# Design review: an antibody Fv against a TACK group endonuclease

Target, an endonuclease from the TACK group (possibly one domain of it): MHGDTDARRDGVRAHHRIAERYPTIRWAFKWRDFMISGVPDGITDNFVYEFKTTKNRFLLNYMKPVAFTQADLYAHFFRRPMKRVQIYLRETGEILTWMEYADEENARSTLEKFREHKYIK

Starting Fv, with residues numbered sequentially along each chain: VH: EVQLLESGGGLVQPGGSLRLSCAASGFIINDEHMSWVRQAPGKGLEWVSTIERFKGRTYDAESVKGRFTISRDNSKNTLYLQMNSLRAEDTAVYYCAKNSFVESGGTLQMLFDPWGQGTLVTVSS VL: QSALTQPRSVSGSPGQSVTISCTGTRSDVGLLAGVSWYQQHPGKAPKVIIYDVSKRPSGVPDRFSGSKSGNTASLTISGLQAEDEADYYCSASERLRGLFGGGTKVTVL

Co-folded model of the target and the binder:
């Protein structure tokens, strides 16, 4: 019953049960030669919200920078000054929460790295 | 549990240098904003310096700018304060603290929690 | 000198209430929107007792309360007890730059 898709199903159930509820919208942004689209987990007047789940503390160390960067990108495109990031640890039930100013430099440097990988010859 | 332990305080002459350490346990120091706050004998709390999580950008109080440098060593999970050109008015108990932000009315405010127990620096001839 | 002004001291008898003010004096009025308060017993590190004007961390008794009116934040200690004798500091920040008030000594008579 609990095969390779159990972590994905567990993450979706945790999102529905535990994540904070905010309005959101799908939007597409043109950036240079790319179309970038996404649906943040929430958007308020002041911040974007990103909710992630992970199994344990080892994986948490890899999830933190991913979650922060994704929130920084959303804040950049949706023009929000702040981000709220939560990560739920399924193994322990802990909810780690950060409320931060959005990092515009991280968003820009991430987009430049994406462009470099697409055009490196 | 989250704990912070300062060390490296002592007696130093004016113009001298000293490096303080703050050993962190219970969290990864690179993942959090960290500050030094000092308190001169019989006086109030004075914010000294903050280092930003991840990128490590630093912010210093004007009273110490150019003389003190906050830094960290992620492999040792330790925060540092390098103090140069010390003056008598730098005599204080130095605390390290972990910072988080609390959202209020569209702004963020730093919270200092937890604090270490402090280390005494005395600058005297 | 601090941009957050607190009285030097306040005192009260056991069971009474005391109130400590924290006043912004310049363009930092907006900083008091999310003021925090710290308690420090002699020889000990400070401990947060109020954040976001009026919220208490877990473990802080409900006799500690905070409020704000205009550019002045207030900490009230009701039902004053001997262990409340300590120094109290208000705090605000601008991004990653911290600011503390000058501190208020509470004396229990």

All structures and binding effects described here were computed, and none was measured.

## 1. VH Glu103Tyr

VH Glu103Tyr, in CDR-H3, improved predicted binding. The glutamate had rested against target Met82 and Met99, neither of which could complement its charge. Tyrosine kept both contacts, reached target Phe47 and Asn46, and formed a hydrogen bond with the latter. Elsewhere, VH Asp31 stopped packing against target Lys64. An aromatic ring probably suited this largely nonpolar patch better than a carboxylate did. The mutation was carried forward.

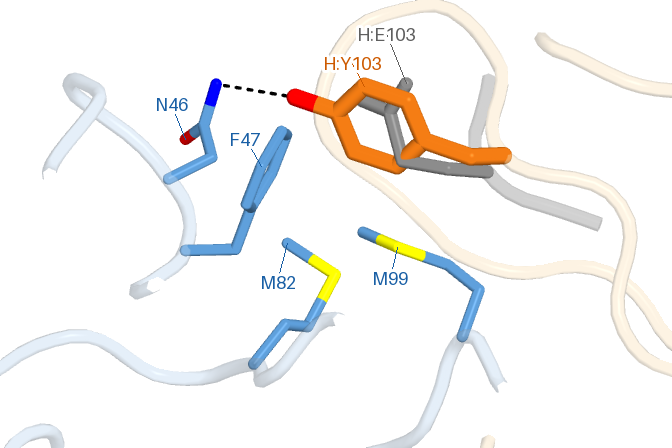
VH Glu103Tyr, with the old side chain in gray, the new one in orange, and target Asn46, Phe47, Met82 and Met99 in blue. Dashes in these pictures mark polar contacts in a single prediction; the text counts only contacts that most of the models share.

## 2. VH Asp31Asn+Gly106Asn

Predicted affinity was higher with VH Asp31Asn+Gly106Asn. In CDR-H1, Asp31 had formed a salt bridge with target Lys64. Asparagine instead made a backbone hydrogen bond to that lysine and bonded to the main chain of target Asn61. Nearby, VH Glu32 took over the salt bridge and VH Ile28 settled against target Asn61, although VH Arg53 now lay close to the lysine's like charge.

In CDR-H3, Gly106 had only grazed target Asn46 and Met82, whereas asparagine packed against Asn46 and hydrogen-bonded to it. This mutant alone could not show which mutation mattered, and both were kept.

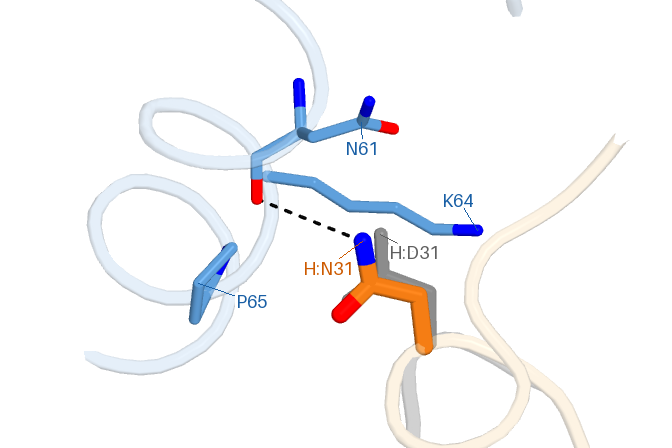
VH Asp31Asn beside target Asn61, Lys64 and Pro65, with the old binder laid onto the new pose.

## 3. VH Asn106Tyr

VH Asn106Tyr left predicted binding essentially unchanged. The asparagine's hydrogen bond and packing with target Asn46 disappeared, and the tyrosine merely brushed target Asn46 and Met82. Those lost interactions were apparently worth little, perhaps because an exposed amide can bond to water about as well as to a partner protein. The best design so far remained mutant 2.

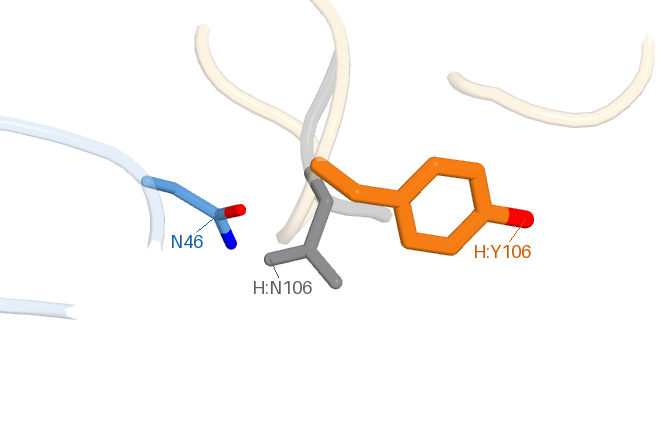
VH Asn106Tyr beside target Asn46.

## 4. VH Asn106Phe+Leu108Val

The CDR-H3 double mutant VH Asn106Phe+Leu108Val was predicted to bind far worse. Beforehand, VH Asn106 had engaged target Asn46, and VH Leu108 had lain across target Met82, Met99, Glu100 and Tyr101. The mutant could not be placed reliably on the target, so its contacts were unknown.

Since VH position 106 had tolerated tyrosine, suspicion fell on the valine, whose shorter, beta-branched side chain may not have spanned the surface that leucine covered. Neither mutation was tested alone, however, and both were dropped.

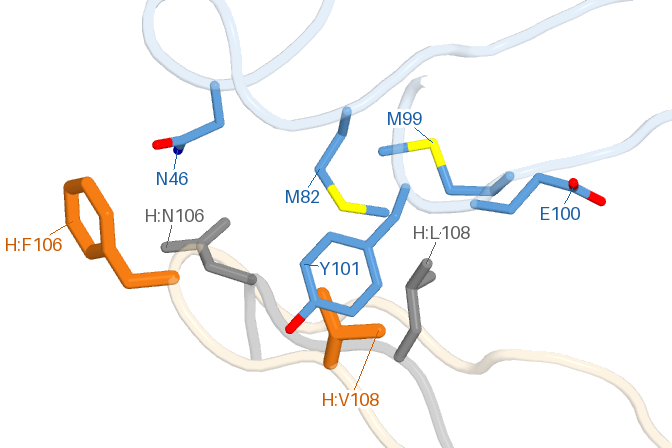
VH Asn106Phe+Leu108Val with target Asn46, Met82, Met99, Glu100 and Tyr101.

## 5. VH Asn106Gly

With the reversion VH Asn106Gly, predicted binding stayed about the same. Glycine gave up the hydrogen bond and packing with target Asn46, while VH Tyr103 regained its own bond to that residue.

This mutant differed from mutant 1 only by VH Asp31Asn, which pointed to that mutation as the source of the gain in mutant 2. Yet the bond from VH Asn31 to the target Asn61 backbone was absent here, so that bond alone was unlikely to explain the benefit. The best design so far kept VH Asn106.

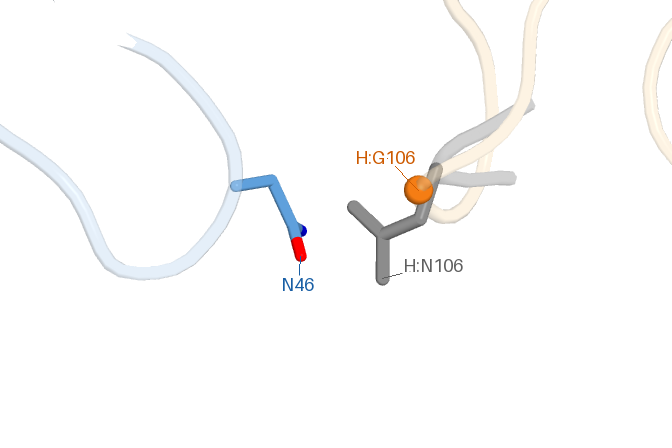
VH Asn106Gly beside target Asn46.

## 6. VH Phe101Tyr

VH Phe101Tyr, in CDR-H3, lowered predicted affinity. Phenylalanine had packed against target Tyr101, and tyrosine touched both that residue and target Glu100. VH Arg53 also gained packing against Glu100, while VH Asn31 lost its bond to the target Asn61 backbone. These contacts did not clearly explain the decline, though the added hydroxyl may have been partly buried without a hydrogen-bond partner. Phenylalanine was retained.

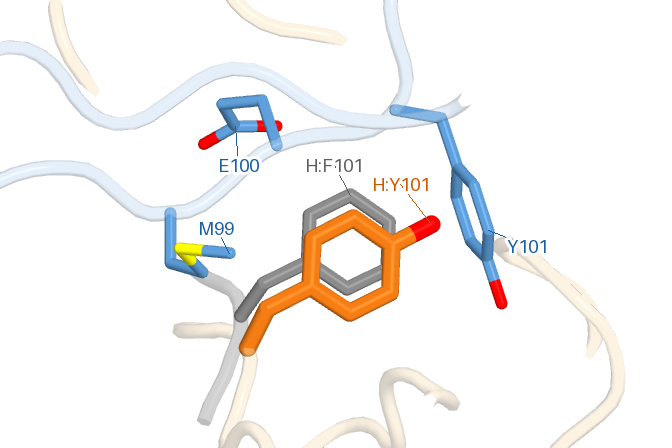
VH Phe101Tyr with target Met99, Glu100 and Tyr101.

## 7. VH Lys55Ser

The Fv carrying VH Lys55Ser, in CDR-H2, was predicted to bind better. Lysine had leaned on target Asn106 and hydrogen-bonded to target Ser109, but its charge sat near that of target Lys113. Serine bonded to target Asp103 instead and fitted against target Glu105 and Asn106.

The gain came even though VH Arg57 lost salt bridges to target Asp103 and Glu105, and VH Asn31 lost its backbone bond to target Lys64. Relief of charge repulsion and the close fit of a small hydroxyl plausibly outweighed those losses. This mutant became the best design so far.

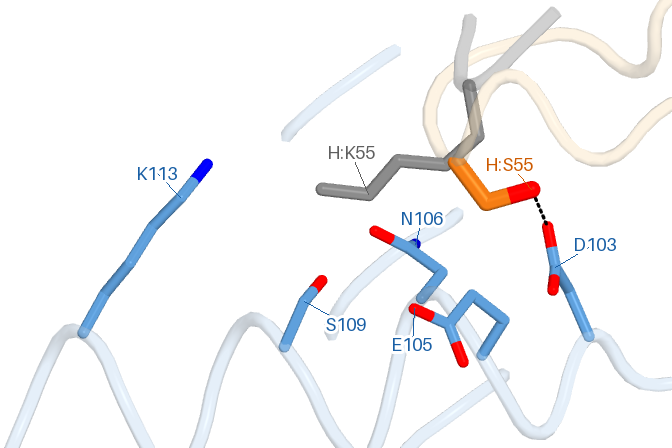
VH Lys55Ser with target Asp103, Glu105, Asn106, Ser109 and Lys113.

## 8. VH Ser55Thr

Predicted binding was reduced by VH Ser55Thr. Although threonine also carries a hydroxyl, it made only glancing contact with target Asp103, losing serine's hydrogen bond there and its packing with target Glu105 and Asn106. The backbone bond from VH Asn31 to target Lys64 returned but did not compensate. The extra methyl group may have kept the hydroxyl from taking up serine's position. Serine stayed.

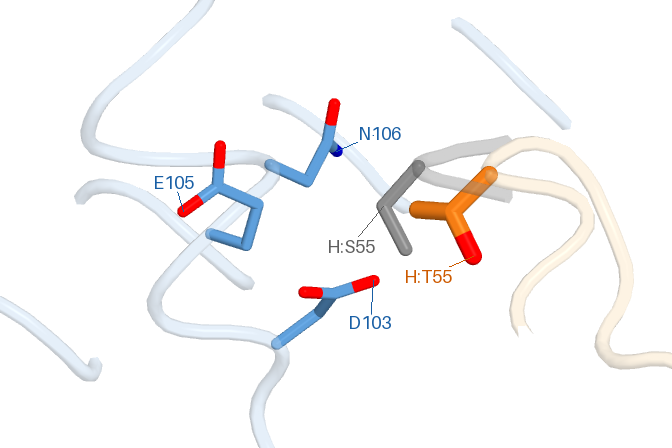
VH Ser55Thr with target Asp103, Glu105 and Asn106.

## 9. VH Arg53Tyr

VH Arg53Tyr, in CDR-H2, gave lower predicted affinity. Arginine had combined packing against target Phe68 with a salt bridge to target Glu100, at the price of lying near target Lys64. Tyrosine removed that repulsion but kept only the Phe68 contact.

The loop's other contacts shifted too. VH Phe54 left target Lys64 and Phe68 for target Asn106, and VH Ser55 lost its bond to target Asp103. In exchange, VH Arg57 paired with that aspartate and VH Asn31 regained its backbone bond to target Lys64. The arginine probably helped position the loop as well as pairing with Glu100, and it was kept.

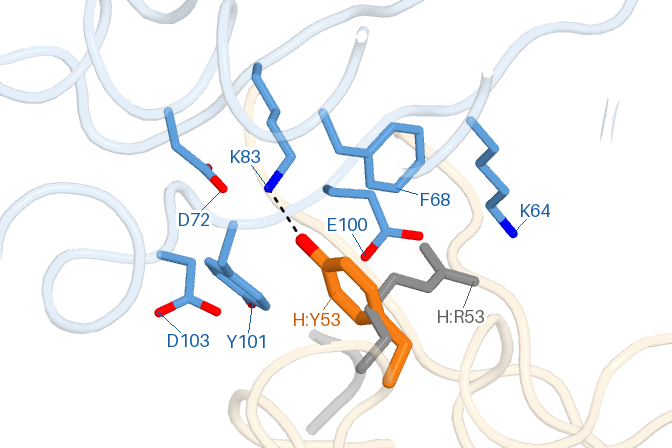
VH Arg53Tyr with target Lys64, Phe68, Asp72, Lys83, Glu100, Tyr101 and Asp103.

## 10. VH Tyr103Ile

The VH Tyr103Ile mutant was predicted to bind worse than the best design so far. Tyrosine had covered target Met82 and Met99, whereas isoleucine reached only Met99. Hydrophobicity alone therefore seemed insufficient. Together with the original glutamate, which touched both methionines but carried a charge, this suggested that the site favored both reach and a broad, uncharged surface. The mutation was dropped.

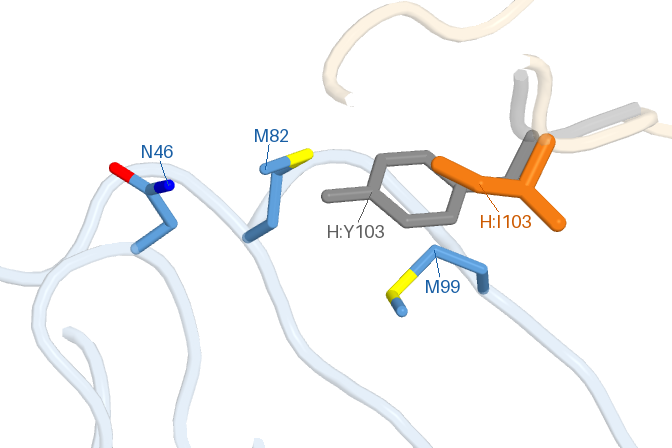
VH Tyr103Ile with target Asn46, Met82 and Met99.

## 11. VH Glu32Asp

Shortening a CDR-H1 side chain with VH Glu32Asp reduced predicted binding. Both acids formed a salt bridge with target Lys64. Elsewhere, VH Asn31 regained its backbone bond to that lysine, and VH Ser55 lost its packing with target Asn106. The contacts offered no clear explanation, although the shorter acid may have needed a less favorable geometry to hold the bridge. Glutamate remained in place.

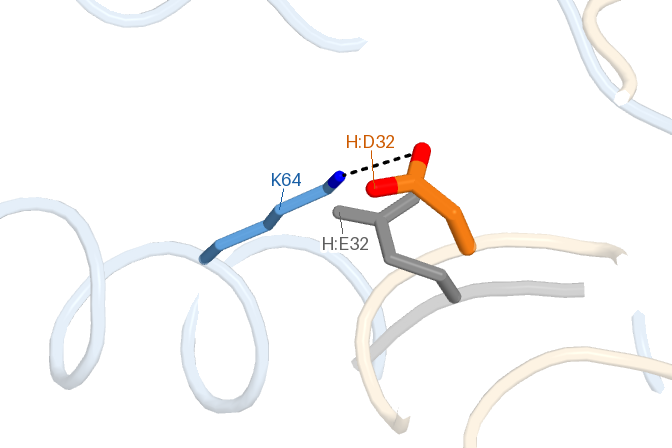
VH Glu32Asp beside target Lys64.

## 12. VH Ser55Thr + VL Gly34Ala

Predicted affinity was lower for VH Ser55Thr + VL Gly34Ala. Threonine still touched target Asn106 but lacked serine's bond to target Asp103 and its contact with target Glu105. VL position 34, in CDR-L1, had no consistent contact with the target as either glycine or alanine. Threonine alone had been unfavorable in mutant 8 and could account for this result; the alanine did not rescue it, and its own effect remained unknown. Neither mutation was kept.

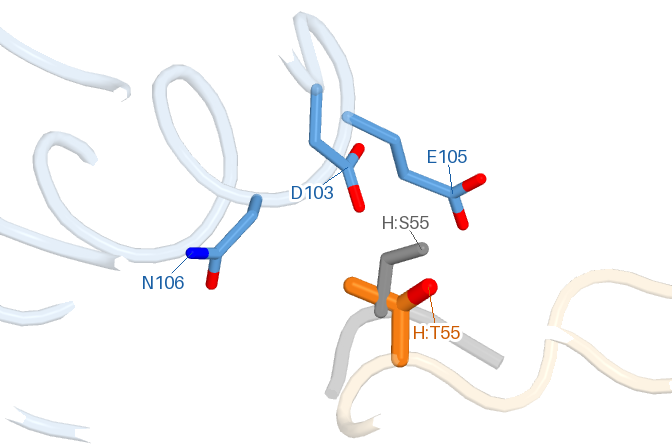
VH Ser55Thr with target Asp103, Glu105 and Asn106.

## 13. VH Glu52Gln

VH Glu52Gln, in CDR-H2, made no appreciable difference to predicted binding. Glutamate had sat near the like charge of target Asp103, and neutral glutamine scarcely contacted that residue. The apparent repulsion was perhaps weak, or its removal was offset by something the contacts did not show. The best design so far was still mutant 7.

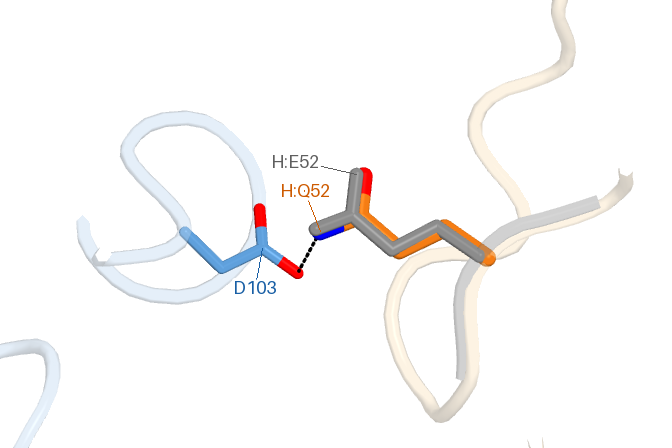
VH Glu52Gln beside target Asp103.

## 14. VH Ser55Asp

VH Ser55Asp sharply reduced predicted binding. Serine's hydrogen bond to target Asp103 gave way to two neighboring negative charges, and the packing with target Glu105 and Asn106 was lost. Replacing a hydrogen-bond donor with a carboxylate at this acidic patch was the likely cause. Contacts regained elsewhere, from VH Asn31 to target Lys64, VH Tyr103 to target Phe47 and VH Asn106 to target Asn46, did not make up the difference. Serine was retained.

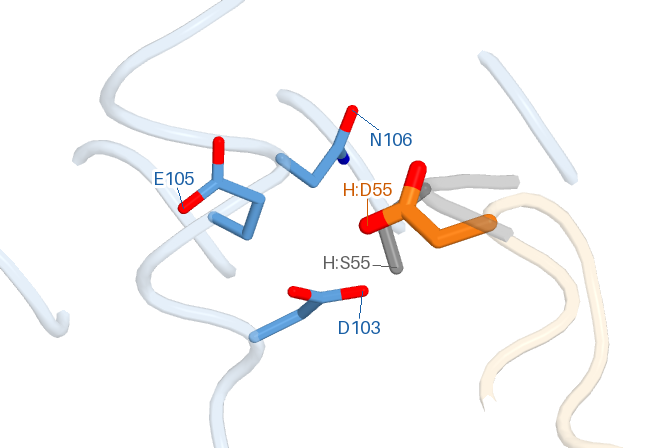
VH Ser55Asp with target Asp103, Glu105 and Asn106.

## Final design and what the target favors

The best design overall was mutant 7, carrying VH Asp31Asn+Lys55Ser+Glu103Tyr+Gly106Asn with VL unchanged. It was predicted to bind far better than the starting Fv, and its interface was modelled with confidence.

Final sequence: VH: EVQLLESGGGLVQPGGSLRLSCAASGFIINNEHMSWVRQAPGKGLEWVSTIERFSGRTYDAESVKGRFTISRDNSKNTLYLQMNSLRAEDTAVYYCAKNSFVYSGNTLQMLFDPWGQGTLVTVSS VL: QSALTQPRSVSGSPGQSVTISCTGTRSDVGLLAGVSWYQQHPGKAPKVIIYDVSKRPSGVPDRFSGSKSGNTASLTISGLQAEDEADYYCSASERLRGLFGGGTKVTVL

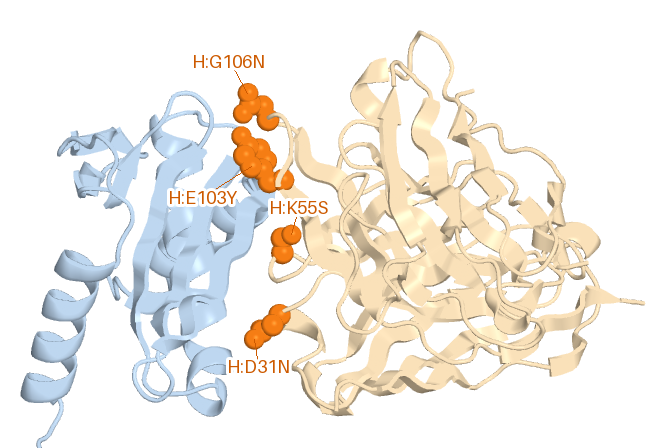
The whole final complex, with the target in pale blue, the binder in pale orange, and side chains that differ from the start as orange spheres.

In CDR-H3, the predictions favored broad, uncharged side chains over the target's strands: VH Tyr103 on target Met82 and Met99, and VH Phe101 on target Tyr101. VH Leu108 spanned all three, and VL Arg95 also touched that tyrosine. VH position 106 was permissive, accepting glycine, asparagine or tyrosine about equally.

In CDR-H1, they favored neutral Asn31 near target Asn61 and the longer acid, Glu32, against target Lys64. In CDR-H2, they favored Arg53 between target Phe68 and Glu100, and a small hydrogen-bond donor, Ser55, beside target Asp103. VH Ile28, His33 and Phe54 also contacted the target but were never varied.

The predictions argued most strongly against aspartate at VH position 55 and the pair VH Asn106Phe+Leu108Val. Within VH, they also disfavored lysine or threonine at 55, tyrosine at 53 or 101, aspartate at 32, and glutamate or isoleucine at 103.